A leucine in a loop of the target, a PDZ domain-containing protein from Alphaproteobacteria, lies between the VH and VL chains of an antibody Fv and touches both. All structures and binding outcomes here are computed, and none has been tested experimentally.

Target sequence: MAPPGGAPAPVSAAAPAAAAPTGPVVDPKRLMAQASLRPRMDGLRIKGFTLAARGDGAALRAAGLQSGDVILAVNGAELNSLQGLSQLSGELSGSSAAEIRFERNGQVQTTTIRTGP

Starting Fv: VH: DVQLQESGPSLVKPSQTLSLTCSVTGDSVSSKSWSWIRKFPGNRLEYMGYVSSSGSATYNPSLKSRISITRDTSKNQYYLDLNSVTTEDTATYYCANLDLDYWGQGTLVTVSA VL: DIVLTQSPATLSVTPGNSVSLSCRASQSVFEFLHWYQQKSHESPRLLIKYADELESGIPSRFSGSGSGTDFTLSINSVETEDFGMYFCQQLSNGLYTFGGGTKLEIK

Structure prediction before any mutation:
Amino acid sequence: MAPPGGAPAPVSAAAPAAAAPTGPVVDPKRLMAQASLRPRMDGLRIKGFTLAARGDGAALRAAGLQSGDVILAVNGAELNSLQGLSQLSGELSGSSAAEIRFERNGQVQTTTIRTGP
Amino acid sequence: DVQLQESGPSLVKPSQTLSLTCSVTGDSVSSKSWSWIRKFPGNRLEYMGYVSSSGSATYNPSLKSRISITRDTSKNQYYLDLNSVTTEDTATYYCANLDLDYWGQGTLVTVSA
Amino acid sequence: DIVLTQSPATLSVTPGNSVSLSCRASQSVFEFLHWYQQKSHESPRLLIKYADELESGIPSRFSGSGSGTDFTLSINSVETEDFGMYFCQQLSNGLYTFGGGTKLEIK
């Protein structure tokens, strides 16, 4: 067991990718217009929102998202209510970037969406 | 294919417990979640709560001190108990699945002295 | 809590004419608004889910529209079997809630 005093985490130069947004800038209005979100339920509790593409889906693909993804959080705020969904809209509109945590094929992943310069 | 049928008394006195049974055919009570809903005179609908496939229940907070939803998997039935009823509990009571796309026929329960 | 307000409370129509029923949410429910029909002496029946998706087996004269706070159920060319109550419904705080209903009746 090496929790204390073990080798430090790899130096910063080996930090995981995607710390900074690298994808194209996505118009948040177009992104929201191309996204149909439906609650994923556990009983009657909301456990994220399942994404389905509307139209050609180009803004979703530019954001690294696709139909079937379950959106779990935006900028660390869990999407477990309709209030959370309002926060998603606000974070996309009010920031130049937003980190989306989502589930795809049972695996939790993240993407960072650039919404401004 | 799935059918639900309510049964129980049509008349209950104030302060007593209203007890209803939902009999389920075409599906297993233990494999799904099942709901109780009521419709008051004047056509207002109220969702009362559900029992999950694990046997735990979730209740409308307005009822939580008075309501119990339980099941008997061997009889393929689930139940509503509503304690300390008043005339304001007079309603048609429905059982339904969790998604509310299969409903029983409903049973009118009148609470009267 | 989100309150669903349906209007009008009663709508009288001659069969063959078209009608629209309104449901307004006190705050945005996005598209998470569903419509039910209840005819006399029958149980509620799901008509439309997610504002505009017609449930299987429901006649195409029914349609839904809206998002956010304002929603409409439309019935094109009302038939005599369409008379009864119509309810909108949404999920909030882990429970379903319903609007007060619109009664559709023969003129």

Numbering is sequential along each chain. Antibody residues carry VH or VL, and unprefixed residues belong to the target.

The leucine, Leu44, initially meets VH Tyr47, VH Tyr50, VH Leu98, VL Leu91 and VL Tyr96. Nearby, CDR-L1 spans the strand residues Arg38, Pro39 and Phe49 and the helix residues Leu82 and Leu85, while CDR-L2 engages Arg38. Each trial is compared with the template, the best design so far, beginning with the starting Fv.

## Trial 1: VH 50, VL 32

With VH Tyr50Arg/VL Phe32Ile, predicted affinity falls sharply. In the template, VH Tyr50 in CDR-H2 rests on Gly43 and Leu44 and hydrogen-bonds to the Leu44 backbone, while VL Phe32 in CDR-L1 bridges strands and helix. The variant has no reliable pose. A positive charge may be unwelcome beside Leu44, but the paired substitutions leave the cause open.

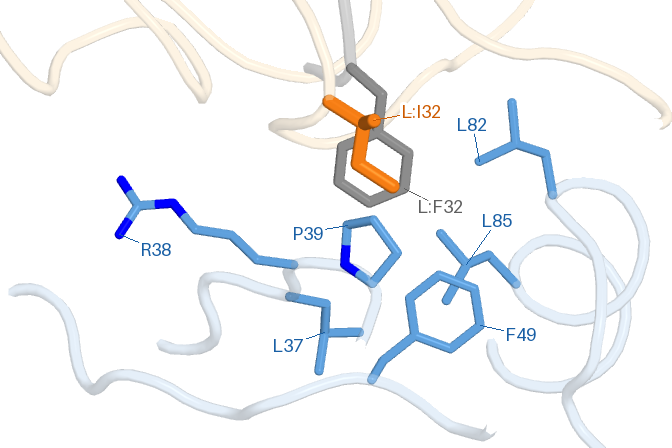
VL Phe32Ile near Arg38, Pro39, Phe49 and Leu82, with the old side chain gray, the new one orange and target residues blue. Here and below, any dashes link polar atoms that lie close in one sampled model; some don't hold up in repeat predictions, and the text doesn't count them.

## Trial 2: VL 30, 50, 96

VL Phe30Tyr/Tyr50Asp/Tyr96Ile is predicted to bind more weakly. In CDR-L1, VL Tyr30 keeps the contacts with Leu82 and Leu85 and adds a hydrogen bond to the Ser86 backbone. In CDR-L2, VL Asp50 replaces ring packing on Arg38 with a salt bridge. VL Ile96 in CDR-L3 still touches Leu44, but VL Phe32 loses Phe49. The new polar interactions may not repay the loss of aromatic surface.

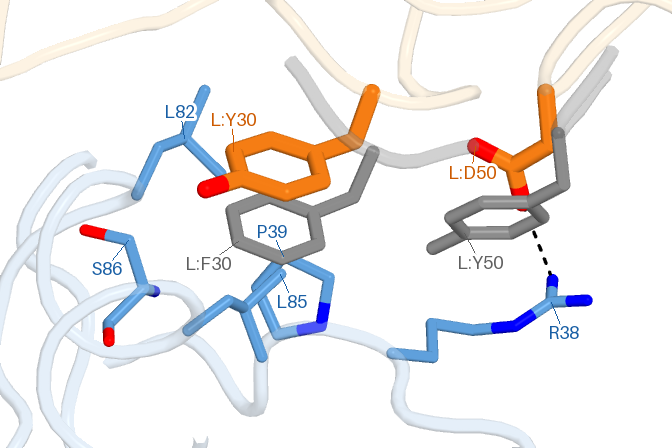
VL Phe30Tyr/Tyr50Asp with Arg38, Leu82, Leu85 and Ser86.

## Trial 3: VL 32, 90, 95

VL Phe32Ile/Gln90Gly/Leu95Ile leaves predicted affinity about level, and the template stands. VL Ile32 retains Pro39 and Leu82 but gives up Arg38, Phe49 and Leu85. In CDR-L3, VL position 90 has no lasting contact and VL position 95 only grazes Leu44, both before and after. VL Leu91 shifts from Leu44 to Ile46. The ring at VL position 32 appears dispensable in this combination.

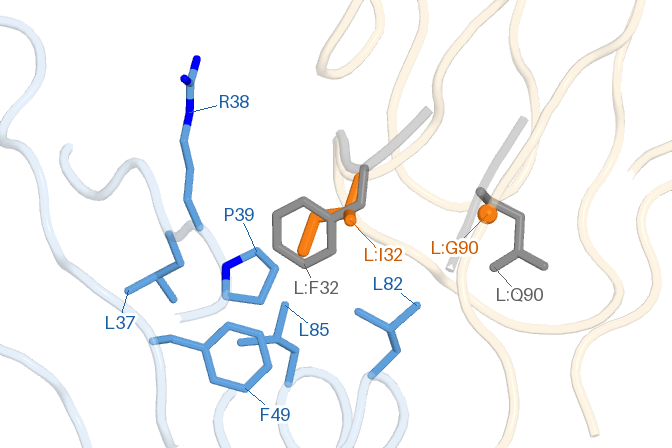
VL Phe32Ile/Gln90Gly with Arg38, Pro39, Phe49, Leu82 and Leu85.

## Trial 4: VH 33, VL 94

VH Ser33Tyr/VL Gly94Glu is expected to be a stronger binder and becomes the template. VH Ser33 in CDR-H1 has no persistent contact, whereas the tyrosine reaches Gly43 and hydrogen-bonds to Asp42. VL Gly94 in CDR-L3 only brushes Leu44, whereas the glutamate lies against Arg45, an electrostatically suitable neighbor, although no salt bridge is seen. Both larger side chains extend the interface around the loop, and either or both could explain the gain.

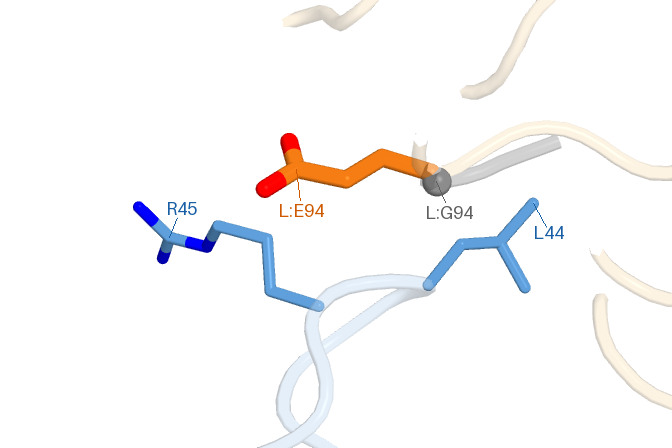
VL Gly94Glu beside Leu44 and Arg45.

## Trial 5: VH 50, VL 30, 32

Predicted affinity falls with VH Tyr50Phe/VL Phe30Tyr/Phe32Trp. VH Phe50 preserves the loop packing but lacks the hydroxyl that bonds to Leu44. VL Tyr30 again bonds to the Ser86 backbone. VL Trp32 bonds to the Leu37 backbone and gains Ile46 while losing Arg38. The contacts alone do not explain the decline, though the enlarged CDR-L1 rings may fit less comfortably.

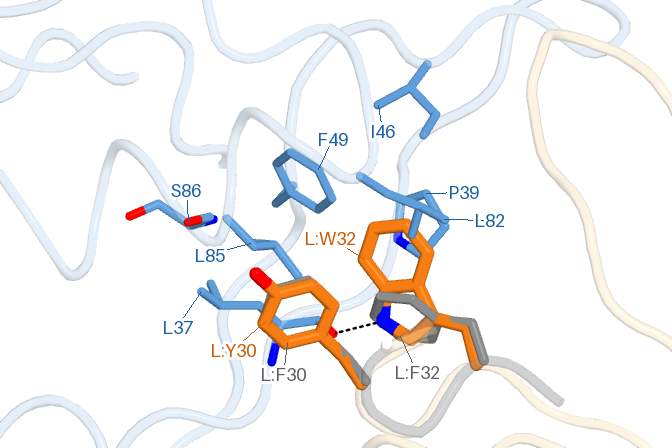
VL Phe32Trp/Phe30Tyr with Leu37, Ile46, Phe49, Leu82, Leu85 and Ser86.

## Trial 6: VL 30, 95

VL Phe30Trp/Leu95Val is predicted to bind far more weakly. VL Phe30 lies along Leu82, Leu85 and Ser86 in the template, but tryptophan keeps only Leu85, suggesting that the larger ring sits poorly on the helix. VL Val95 remains at the fringe of Leu44, though it could also contribute by altering CDR-L3.

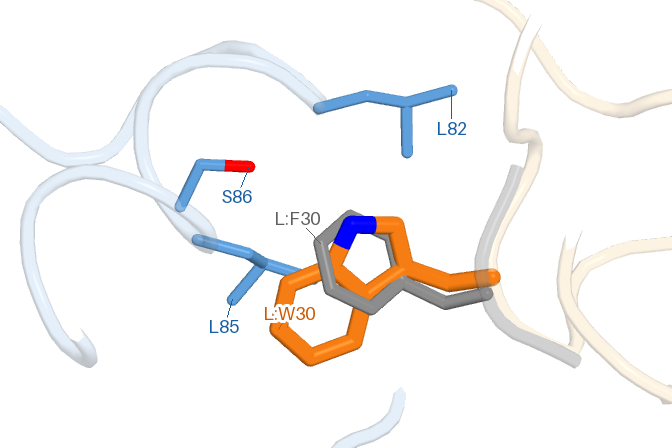
VL Phe30Trp beside Leu82, Leu85 and Ser86.

## Trial 7: VL 32

With VL Phe32Ile alone, predicted affinity rises, and the substitution is carried forward. The phenylalanine touches Leu37, Arg38, Pro39, Phe49, Leu82 and Leu85, while the isoleucine keeps only Pro39. The gain belongs to this substitution, yet the contacts do not account for it. A compact hydrophobic side chain may let the rest of the interface settle better. The result also points toward VH Tyr50Arg as the liability in trial 1, although the templates differ.

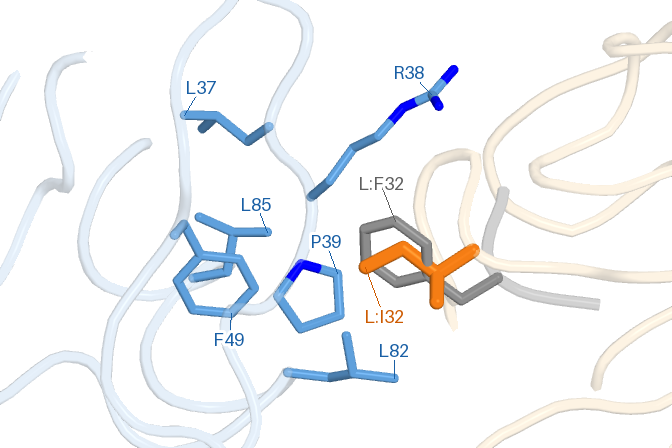
VL Phe32Ile with Leu37, Arg38, Pro39, Phe49, Leu82 and Leu85.

## Trial 8: VL 30, 50, 53

VL Phe30Val/Tyr50Trp/Glu53Asp is expected to be a much weaker binder. VL Val30 holds Leu85 but loses Leu82 and Ser86, while VL Ile32 picks up Leu82. In CDR-L2, VL Trp50 adds Pro39 to the Arg38 contact, and VL Asp53 preserves the salt bridge to Arg38. Reduced coverage of the helix, as in trial 6, is a plausible cause, though the CDR-L2 substitutions may share the blame.

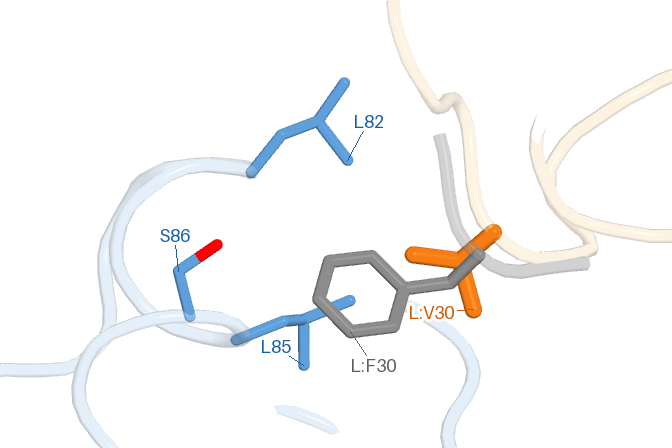
VL Phe30Val beside Leu82, Leu85 and Ser86.

## Trial 9: VH 98, VL 96

VH Leu98Tyr/VL Tyr96Ile brings a steep fall in predicted affinity. In the template, VH Leu98 in CDR-H3 fits against Gly43 and Leu44, and VL Tyr96 also borders Leu44. The variant cannot be placed with confidence. Adding a ring on one side of the leucine while removing one on another may distort the pocket around it.

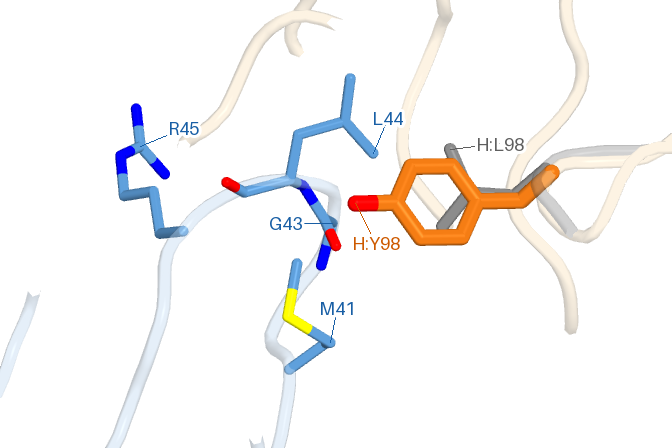
VH Leu98Tyr, laid onto the template's pose, with Met41, Gly43, Leu44 and Arg45.

## Trial 10: VH 33, VL 91, 96

The VH Tyr33Lys/VL Leu91Val/Tyr96Ile variant is predicted to bind more weakly. VH Lys33 touches Gly43 but loses the hydrogen bond to Asp42 and forms no salt bridge in its place. The shorter VL Val91 in CDR-L3 keeps Met41 and Leu44 but no longer reaches Ile46. VL Ile96 stays on Leu44, and VH Tyr50 loses its backbone hydrogen bond. Together these changes suggest a looser enclosure of the loop.

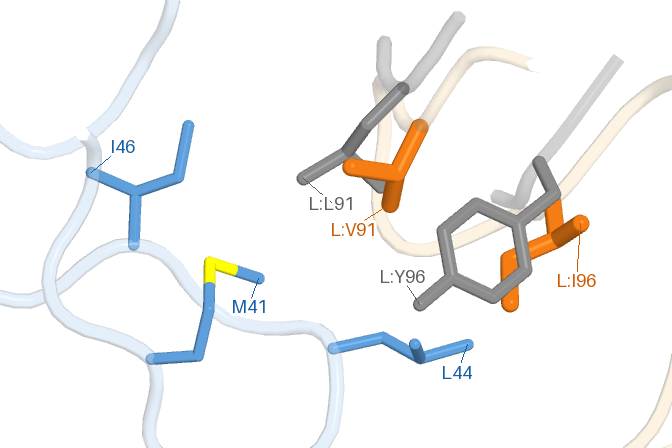
VL Leu91Val/Tyr96Ile with Met41, Leu44 and Ile46.

## Trial 11: VL 29

Predicted affinity is essentially unchanged by VL Val29Leu, which is not adopted here. The CDR-L1 valine rests against Leu82, while the leucine only skims it. This contact at the helix seems to tolerate either aliphatic side chain.

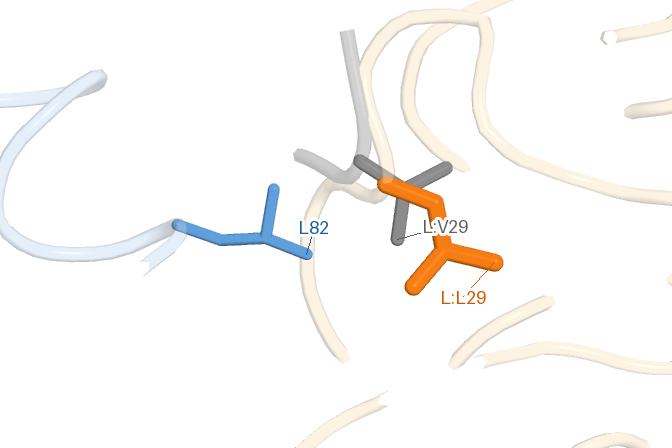
VL Val29Leu beside Leu82.

## Trial 12: VH 33, 50

VH Tyr33Phe/Tyr50Asn is expected to bind about as well as the template, which is retained. VH Phe33 still covers Gly43 but cannot hydrogen-bond to Asp42. VH Asn50 loses Gly43 and the backbone hydrogen bond, and hardly reaches Leu44. Neither bond therefore appears essential, which makes their loss a doubtful explanation for trials 5 and 10.

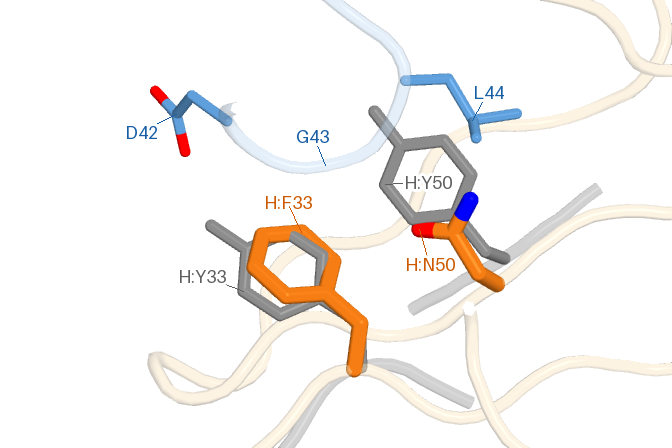
VH Tyr50Asn/Tyr33Phe with Asp42, Gly43 and Leu44.

## Trial 13: VH 33, 98, VL 91

For VH Tyr33Glu/Leu98Met/VL Leu91Gly, predicted affinity drops heavily. No dependable pose emerges, so any explanation rests on the template. There, glutamate would put a negative charge near Asp42, methionine would bring a more flexible side chain to Gly43 and Leu44, and glycine would remove the packing on Met41, Leu44 and Ile46. Any of these could contribute.

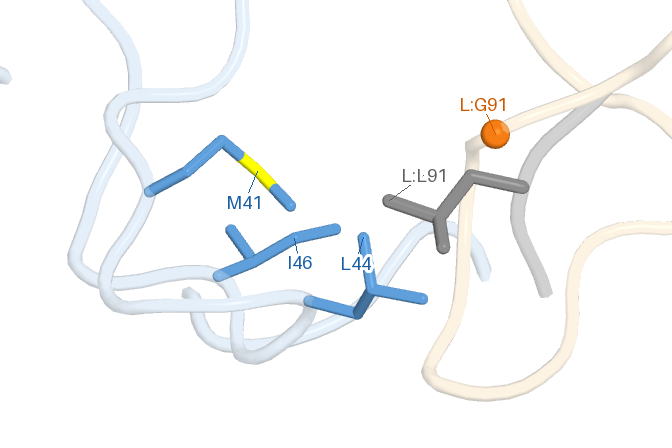
VL Leu91Gly, laid onto the template's pose, with Met41, Leu44 and Ile46.

## Trial 14: VH 33, 98, VL 32

VH Tyr33Arg/Leu98Val/VL Ile32Tyr is predicted to be a far weaker binder. Its placement is again uncertain. The substitutions remove the ring over Gly43, shorten a side chain bordering Leu44 and restore bulk beside Pro39. Every replacement of VH Leu98 so far accompanies an unresolved pose, although each comes with other substitutions.

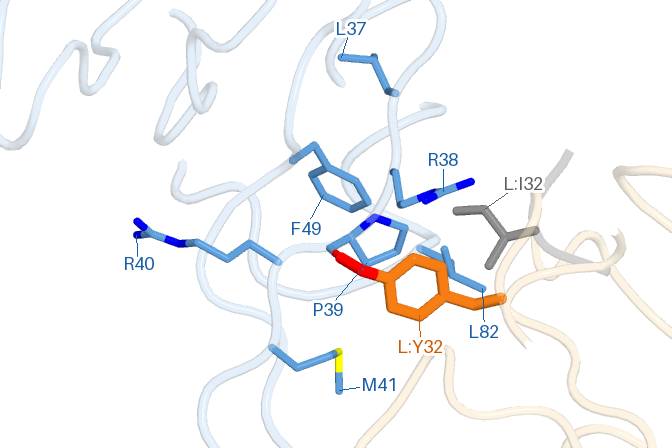
VL Ile32Tyr with Arg38, Pro39, Met41, Phe49 and Leu82.

## Trial 15: VH 58, VL 29, 30

VH Thr58Ser/VL Val29Leu/Phe30His is predicted to bind more tightly and becomes the template. VL His30 keeps the packing on Leu85 and Ser86 and adds hydrogen bonds to Ser86 and the Leu82 backbone. VL Leu29 lies against Leu82, as valine does, and VL Ile32 now joins it. VL Gln27 gains a hydrogen bond to Gln83. In CDR-H2, VH Ser58 gives up a marginal contact with Arg45, and VH Tyr50 loses its bond to Leu44.

Since VL Val29Leu alone is neutral, the histidine is the likeliest contributor, though it is not isolated. Its small polar ring can cover the helix while bonding to it.

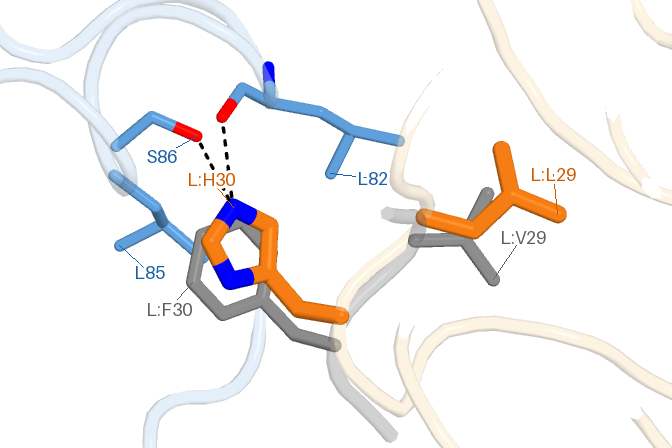
VL Phe30His/Val29Leu with Leu82, Leu85 and Ser86.

## Trial 16: VL 95

VL Leu95Pro lowers predicted affinity drastically. The leucine has only a glancing contact with Leu44, yet the variant has no trustworthy pose. Proline restricts the backbone and removes an amide hydrogen, so it may reshape CDR-L3 and displace the neighbors that grip the target's loop.

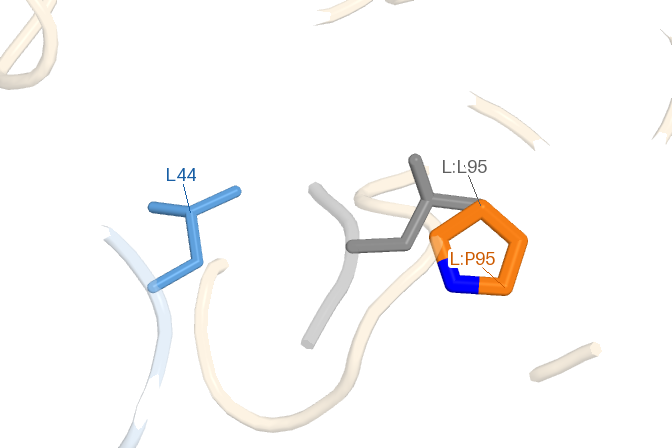
VL Leu95Pro, laid onto the template's pose, beside Leu44.

## Trial 17: VL 30, 32, 94

VL His30Phe/Ile32Phe/Glu94Gly, which restores starting residues, is expected to bind more weakly. VL Phe30 packs along the helix without the histidine's hydrogen bonds, VL Phe32 regains Phe49 and Leu85, and VL Gly94 loses Arg45 and most of its contact with Leu44. VL Glu31 switches its salt bridge from Arg54 to Arg38, and VL Tyr50 gains Pro39. VL Gln27 loses Gln83, and VL Leu91 loses Ile46. The decline agrees with the earlier gains but cannot be divided among the reversions.

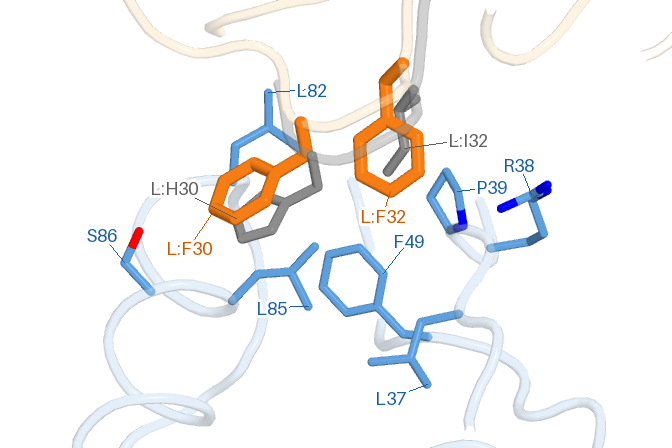
VL Ile32Phe/His30Phe with Pro39, Phe49, Leu82, Leu85 and Ser86.

## Final design and target preferences

The best design comes from trial 15 and carries VH Ser33Tyr/Thr58Ser and VL Val29Leu/Phe30His/Phe32Ile/Gly94Glu. It is predicted to bind far more tightly than the starting Fv, with a confidently modelled interface.

Final Fv: VH: DVQLQESGPSLVKPSQTLSLTCSVTGDSVSSKYWSWIRKFPGNRLEYMGYVSSSGSASYNPSLKSRISITRDTSKNQYYLDLNSVTTEDTATYYCANLDLDYWGQGTLVTVSA VL: DIVLTQSPATLSVTPGNSVSLSCRASQSLHEILHWYQQKSHESPRLLIKYADELESGIPSRFSGSGSGTDFTLSINSVETEDFGMYFCQQLSNELYTFGGGTKLEIK

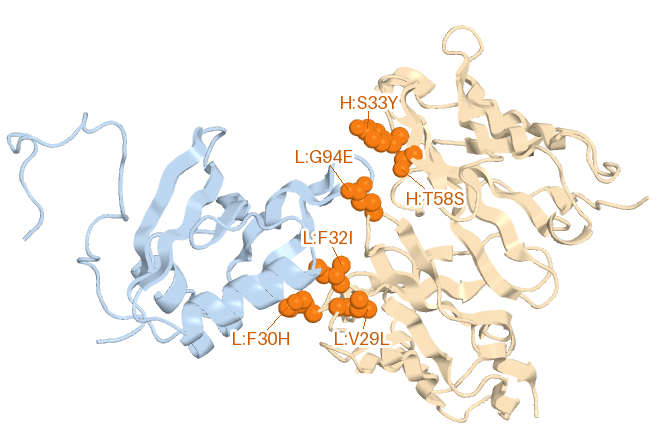
The final complex, with the target pale blue, the Fv pale orange and side chains that differ from the start as orange spheres.

Around Gly43 and Leu44, the predictions favor a hydrophobic enclosure that keeps VH Leu98, VL Leu91 and VL Tyr96, alongside the untested framework residue VH Tyr47. They favor an aromatic ring at VH position 33 and glutamate at VL position 94, next to Arg45. VH position 50 can accept a smaller neutral residue, at least together with VH Phe33.

Toward the helix, the predictions favor histidine at VL position 30, valine or leucine at VL position 29, and a compact isoleucine at VL position 32 against Pro39 and Leu82. VL Tyr50 and VL Glu53 engage Arg38, and VL Glu31 pairs with Arg54, although their individual contributions are untested.

The clearest substitution to avoid is proline at VL position 95. On evidence from combined substitutions, the predictions also disfavor charged residues at VH position 33, arginine at VH position 50, replacement of VH Leu98, smaller side chains at VL positions 91 and 96, and tyrosine, tryptophan or valine at VL position 30. Added bulk or extra contacts, particularly at VL position 32, do not by themselves raise predicted affinity.